A nanobody against the chaperone modulatory protein CbpM, edit by edit

The target is the chaperone modulatory protein CbpM from Pseudomonadota, possibly only one domain of it, and the binder is a nanobody. Both chains are numbered sequentially from their first residue.

Target sequence: MKIELTEVLWIDQYQELSLADLAKLSGLSETELSELVDCDAIVPVNTNSAEWIFDAGCLVMAKTACRLRNDFELDTQGLSVALTLITQIHDLETQLHDLRAQLSGRIF

Starting nanobody: QVQLQESGGGLVAAGGSLRLSCAASGNTDSIGPMGWYRQAPGKERELVASIARLGLPNYADSVKGRFTISRDNAKNTVYLAMASLKPEDTAVYYCAATSIPWLVLNYLDPDDVSYWGQGTQVTVSS

Every structure, and every effect on binding, comes from a structure prediction model's scoring of the interface; nothing here is measured.

The first edit is W102->Y, in the middle of the nanobody's long CDR3 loop. W102 lies against E93, L96, H97 and R100 of the target, which sit along one helix. Here's what W102->Y is predicted to do to this binder: it raises affinity, and Y102 is carried forward into the parent sequence. The tyrosine keeps its packing on E93, L96 and H97, gives up R100, and gains a hydrogen bond to H97, while the whole pose shifts. A likely reason is that tyrosine stays aromatic but offers a hydroxyl to a polar neighbor.

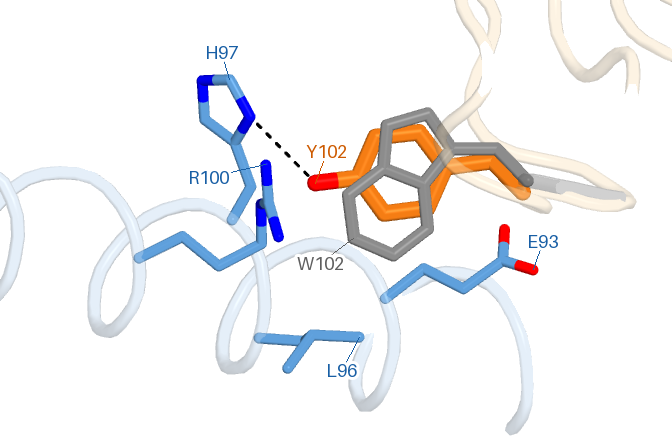
Close-up of W102->Y with target residues E93, L96, H97 and R100; the old side chain is gray, the new one orange and the target's residues blue. These views use one predicted model apiece and draw its polar contacts as dashes; a bond that most other predictions lack is treated as absent in the text.

The next variant carries Y107->F, further along CDR3. Y107 packs on the target's H97, so this edit removes a hydroxyl and leaves the ring. As a variant of the parent sequence, Y107->F is predicted to be a weaker binder of the target, and Y107 stays. F107 still packs on H97, though the pose moves. The listed contact is the same before and after, so it does not explain the loss.

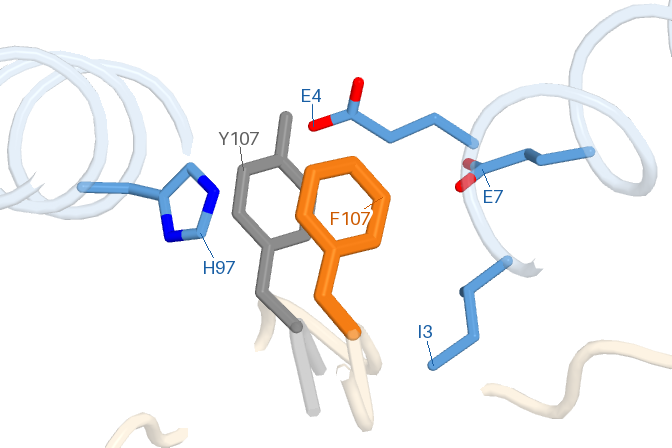
Close-up of Y107->F with target residues I3, E4, E7 and H97.

Y102->F returns to the position changed first. Y102 packs on E93, L96 and H97 and hydrogen-bonds to H97; phenylalanine has the same ring without the hydroxyl. In silico, Y102->F should lower affinity for the target, and the parent sequence keeps its tyrosine. The model no longer places residue 102 with confidence. Phenylalanine cannot make the hydrogen bond to H97, which probably contributes, since the ring itself is retained.

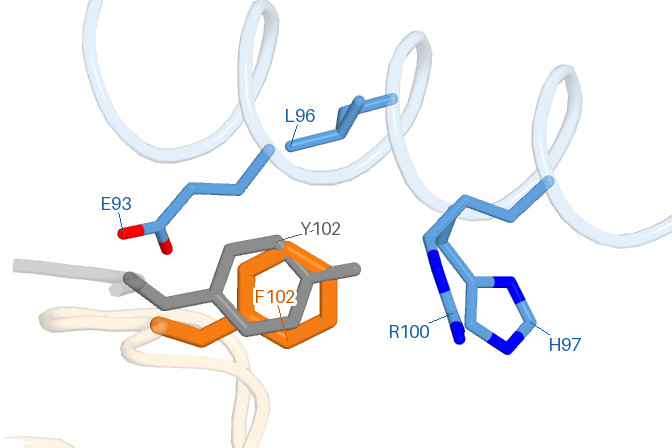
Close-up of Y102->F with target residues E93, L96, H97 and R100.

Two edits come together next: L56->F in CDR2 and V104->T in CDR3. L56 packs on V60 and T64 of the target. V104 packs on I86, I89 and H90, and its backbone hydrogen-bonds to E93. Against the target, the L56->F, V104->T variant is predicted to perform better than the parent sequence, and both edits are carried forward. F56 now packs on G57, V60 and M61. T104 keeps its backbone bond to E93 and its packing on H90, and its side chain adds hydrogen bonds to H90 and E93. The pose shifts as well: the nanobody's T68 now packs on W10, while L54 loses a backbone hydrogen bond to R67 and D109 loses one to H97. A wider hydrophobic surface at 56 and a polar group at 104 both look suited to their neighbors, but the pair cannot say how much each contributes.

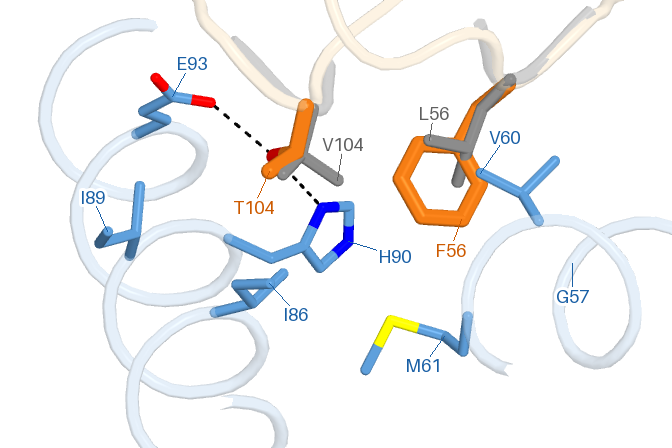
Close-up of L56->F and V104->T with target residues G57, V60, M61, I86, I89, H90 and E93, the old binder laid onto the new pose.

The following variant pairs A52->S in CDR2 with D112->E near the end of CDR3. A52 has no steady contact with the target, while D112 forms a salt bridge with the target's R100. Here's what A52->S with D112->E is predicted to do to this binder: it raises affinity, and both edits join the parent sequence. S52 still has no steady contact. E112 keeps the negative charge but gives up the salt bridge, and only grazes H97. The contacts do not account for this gain; if anything, they point the other way.

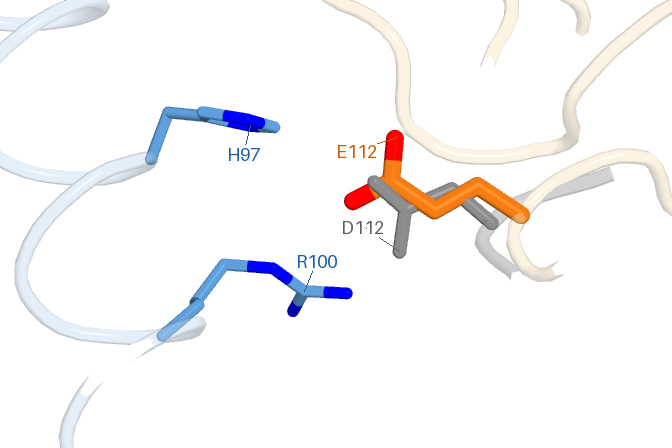
Close-up of D112->E with target residues H97 and R100.

Next come Y59->F in CDR2 and T104->M in CDR3. Y59 packs on the target's Q13, and T104 holds H90 and E93 through side-chain hydrogen bonds, packing on H90 and a backbone bond to E93. As a variant of the parent sequence, Y59->F with T104->M is predicted to be a much weaker binder of the target, so neither edit is kept. F59 has little more than a passing touch on D12. M104 packs on I86 and H90 and keeps the backbone bond to E93, but its side-chain hydrogen bonds are gone. Swapping a polar side chain for a greasy one beside a histidine and a glutamate is a plausible cost, though Y59->F may share the blame.

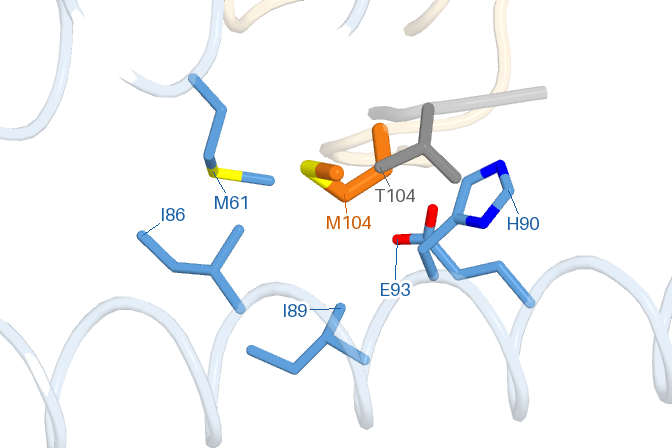
Close-up of T104->M with target residues M61, I86, I89, H90 and E93.

I100->D and T104->R are then tried together, both in CDR3. The nanobody's I100 packs on the target's R100, and T104 holds H90 and E93 as before. In silico, I100->D with T104->R should lower affinity for the target by a wide margin, and the parent sequence is unchanged. Neither new residue settles into a reliable position. An aspartate facing an arginine looks attractive on charge alone, yet that promise does not show here. With both sites disturbed at once, the failure cannot be assigned to either.

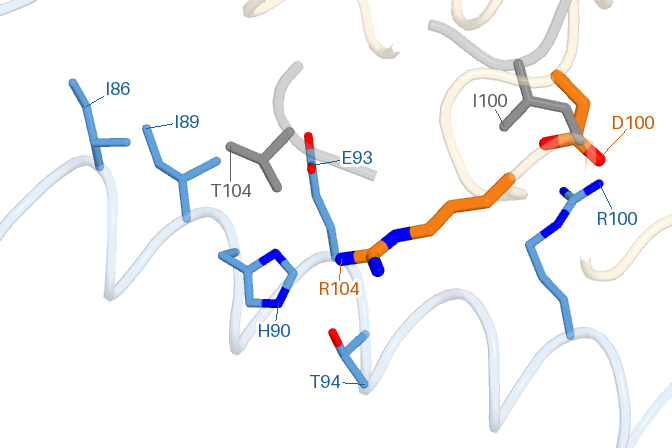
Close-up of I100->D and T104->R with target residues I86, I89, H90, E93, T94 and R100, the variant laid onto the earlier design's pose.

Now T104->S is paired with L105->F. T104 makes its hydrogen bonds to H90 and E93, and its neighbor L105 packs on E93 and H97 with a backbone bond to E93. Against the target, the T104->S, L105->F variant is predicted to perform worse than the parent sequence, which stands. S104 keeps the side-chain bond to H90 and the backbone bond to E93, but loses the side-chain bond to E93. F105 retains L105's contacts and adds T94, and D109 now packs on H97 in a shifted pose. The missing bond to E93 may matter more than the extra packing, but the larger ring at 105 could equally be at fault.

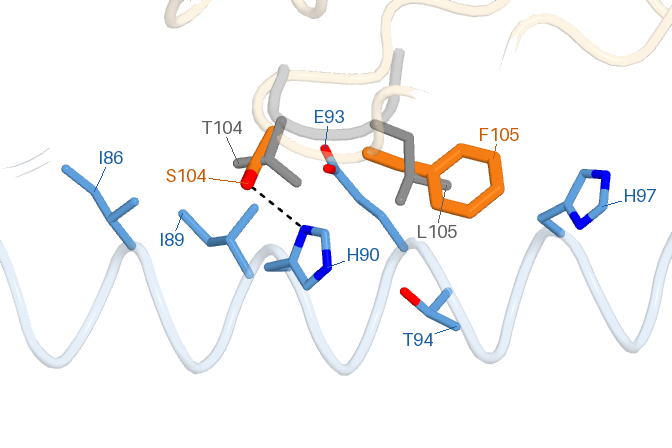
Close-up of T104->S and L105->F with target residues I86, I89, H90, E93, T94 and H97.

Y107->V goes back to the residue that packs on H97, this time replacing the aromatic ring with a small branched side chain. Here's what Y107->V is predicted to do to this binder: it keeps affinity about unchanged, and the parent sequence retains Y107. V107 still packs on H97. Neither the ring nor the hydroxyl appears essential here, at least in this parent.

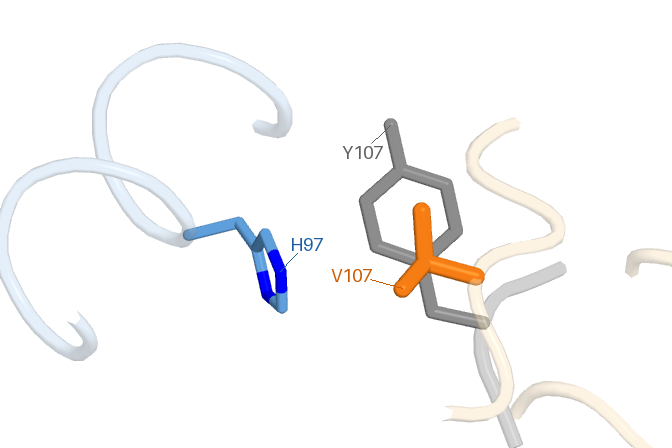
Close-up of Y107->V with target residue H97.

The next pair is F56->P in CDR2 and Y102->W in CDR3. F56 packs on G57, V60 and M61; Y102, in the current pose, packs on E93 and H97. As a variant of the parent sequence, F56->P with Y102->W is predicted to be a far weaker binder of the target, and both residues stay as they were. Neither P56 nor W102 is placed with confidence. Proline has no aromatic ring to cover the surface F56 occupies, and it stiffens the backbone, so it is a reasonable suspect, but the tryptophan changes at the same time.

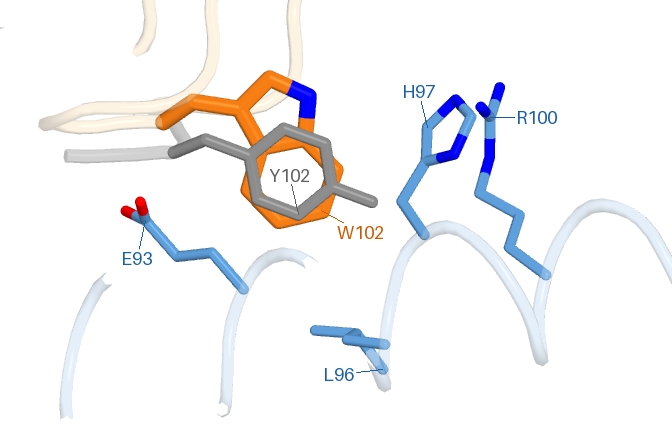
Close-up of Y102->W with target residues E93, L96, H97 and R100.

L103->K and L105->Y follow, on either side of T104. L103 packs on I89, L105 packs on E93 and H97, and the backbones of both hydrogen-bond to E93. In silico, L103->K with L105->Y should lower affinity for the target severely, so both leucines remain. The model finds no dependable placement for either new side chain. A charged lysine is a poor match for the hydrophobic I89, which may be part of the problem; the tyrosine's share is unknown.

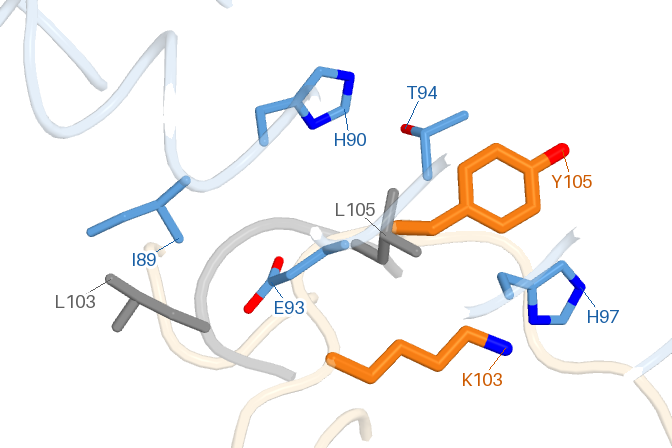
Close-up of L103->K and L105->Y with target residues I89, H90, E93, T94 and H97, the variant laid onto the earlier design's pose.

T104->R appears again, now alongside Y107->N. T104 still bonds to H90 and E93, and Y107 still packs on H97. Against the target, the T104->R, Y107->N variant is predicted to perform worse than the parent sequence, which is kept. R104 packs on H90 and holds the backbone bond to E93, but makes no side-chain hydrogen bond to either residue; N107 stays packed on H97. Arginine's positive charge might have been expected to suit E93, yet the model shows no such pairing. The lost threonine bonds fit the result, without ruling out a cost from N107.

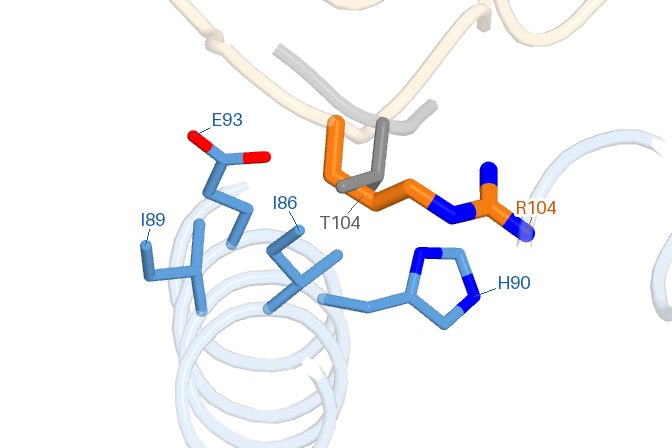
Close-up of T104->R with target residues I86, I89, H90 and E93.

Another neighboring pair is L103->F and T104->K. L103 packs on I89 and T104 bonds to H90 and E93, each with a backbone bond to E93 as well. Here's what L103->F with T104->K is predicted to do to this binder: it lowers affinity sharply, and the parent sequence is untouched. Both new residues lose any clear position on the target. Both are bulkier than what they replace, which may be too much for this stretch of the loop, although the two effects cannot be separated.

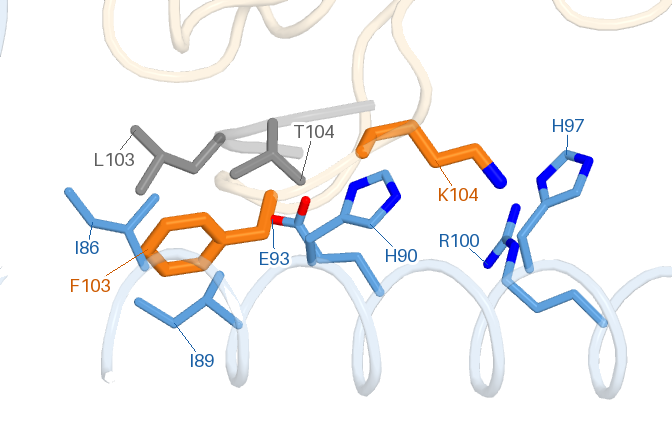
Close-up of L103->F and T104->K with target residues I86, I89, H90, E93, H97 and R100, the variant laid onto the earlier design's pose.

Y59->I is tried alone in CDR2, where Y59 packs on Q13. As a variant of the parent sequence, Y59->I is predicted to be about as effective a binder of the target, and Y59 stays in place. I59 has no steady contact, while T68 moves to pack on L9 as the pose shifts. The Q13 contact therefore seems to be worth little.

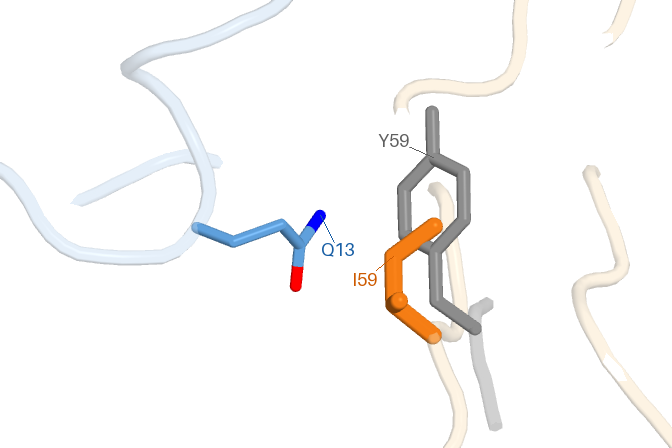
Close-up of Y59->I with target residue Q13.

F56->I tests the other CDR2 position by itself, replacing the ring that packs on G57, V60 and M61. In silico, F56->I should lower affinity for the target, and the parent sequence keeps its phenylalanine. I56 makes only slight contact with V60, and the pose shifts. Isoleucine is just as greasy but smaller and not aromatic, so it probably covers too little of this patch.

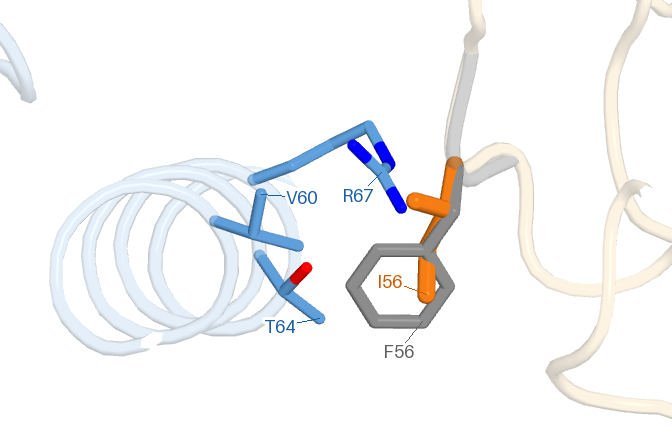
Close-up of F56->I with target residues V60, T64 and R67, the old binder laid onto the new pose.

Y59->I and Y107->V are now combined. In the parent sequence Y59 packs on Q13 and Y107 packs on H97. Against the target, the Y59->I, Y107->V variant is predicted to perform better than the parent sequence, and both edits are carried forward. I59 again has no steady contact, V107 packs on H97, and the pose shifts. Each edit alone leaves the prediction about level, so the gain belongs to the combination, and the contacts do not show where it comes from.

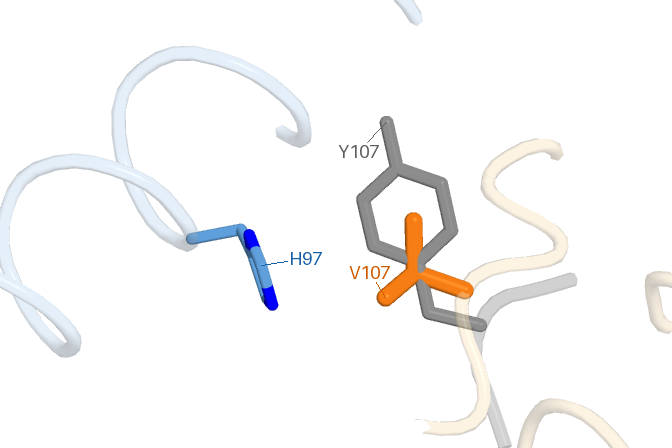
Close-up of Y107->V with target residue H97.

This last variant is the overall best, and it is predicted to bind far better than the starting nanobody. It differs from the start by A52->S, L56->F, Y59->I, W102->Y, V104->T, Y107->V and D112->E.

Best nanobody: QVQLQESGGGLVAAGGSLRLSCAASGNTDSIGPMGWYRQAPGKERELVASISRLGFPNIADSVKGRFTISRDNAKNTVYLAMASLKPEDTAVYYCAATSIPYLTLNVLDPDEVSYWGQGTQVTVSS

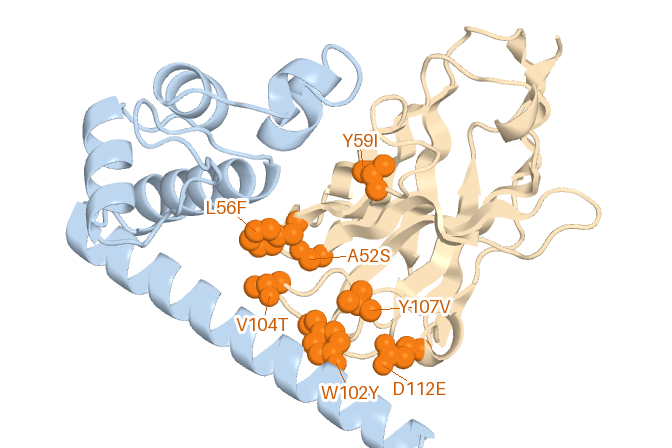
The whole complex, with the target pale blue, the binder pale orange and the side chains that differ from the start shown as orange spheres.

What the predictions favor is a CDR3 loop lying along the target's helix from I86 to R100, with CDR2 covering a second patch at G57, V60 and M61. Position 102 wants tyrosine: tryptophan is weaker in the starting design and phenylalanine is weaker in the next, although the hydrogen bond to H97 is not present in every pose. Position 104 favors threonine, small and polar between H90 and E93. Serine, methionine, lysine and arginine all appear in weaker variants, but always beside a second edit. Position 56 favors a broad aromatic side chain; isoleucine alone falls short, and proline fails in a pair.

Leucines at 103 and 105 are best left alone, since the larger or charged replacements tried there all come in losing pairs, as does aspartate in place of I100. Positions 59 and 107 are more forgiving: isoleucine and valine are neutral singly and helpful together. Even so, phenylalanine at 107 is weaker in an early parent, so that tolerance has limits. The gain from S52 and E112 is real in the predictions but unexplained, and it warns against treating the salt bridge to the target's R100 as essential. Above all, avoid bulk or charge in the 103 to 105 stretch unless it is tested one residue at a time.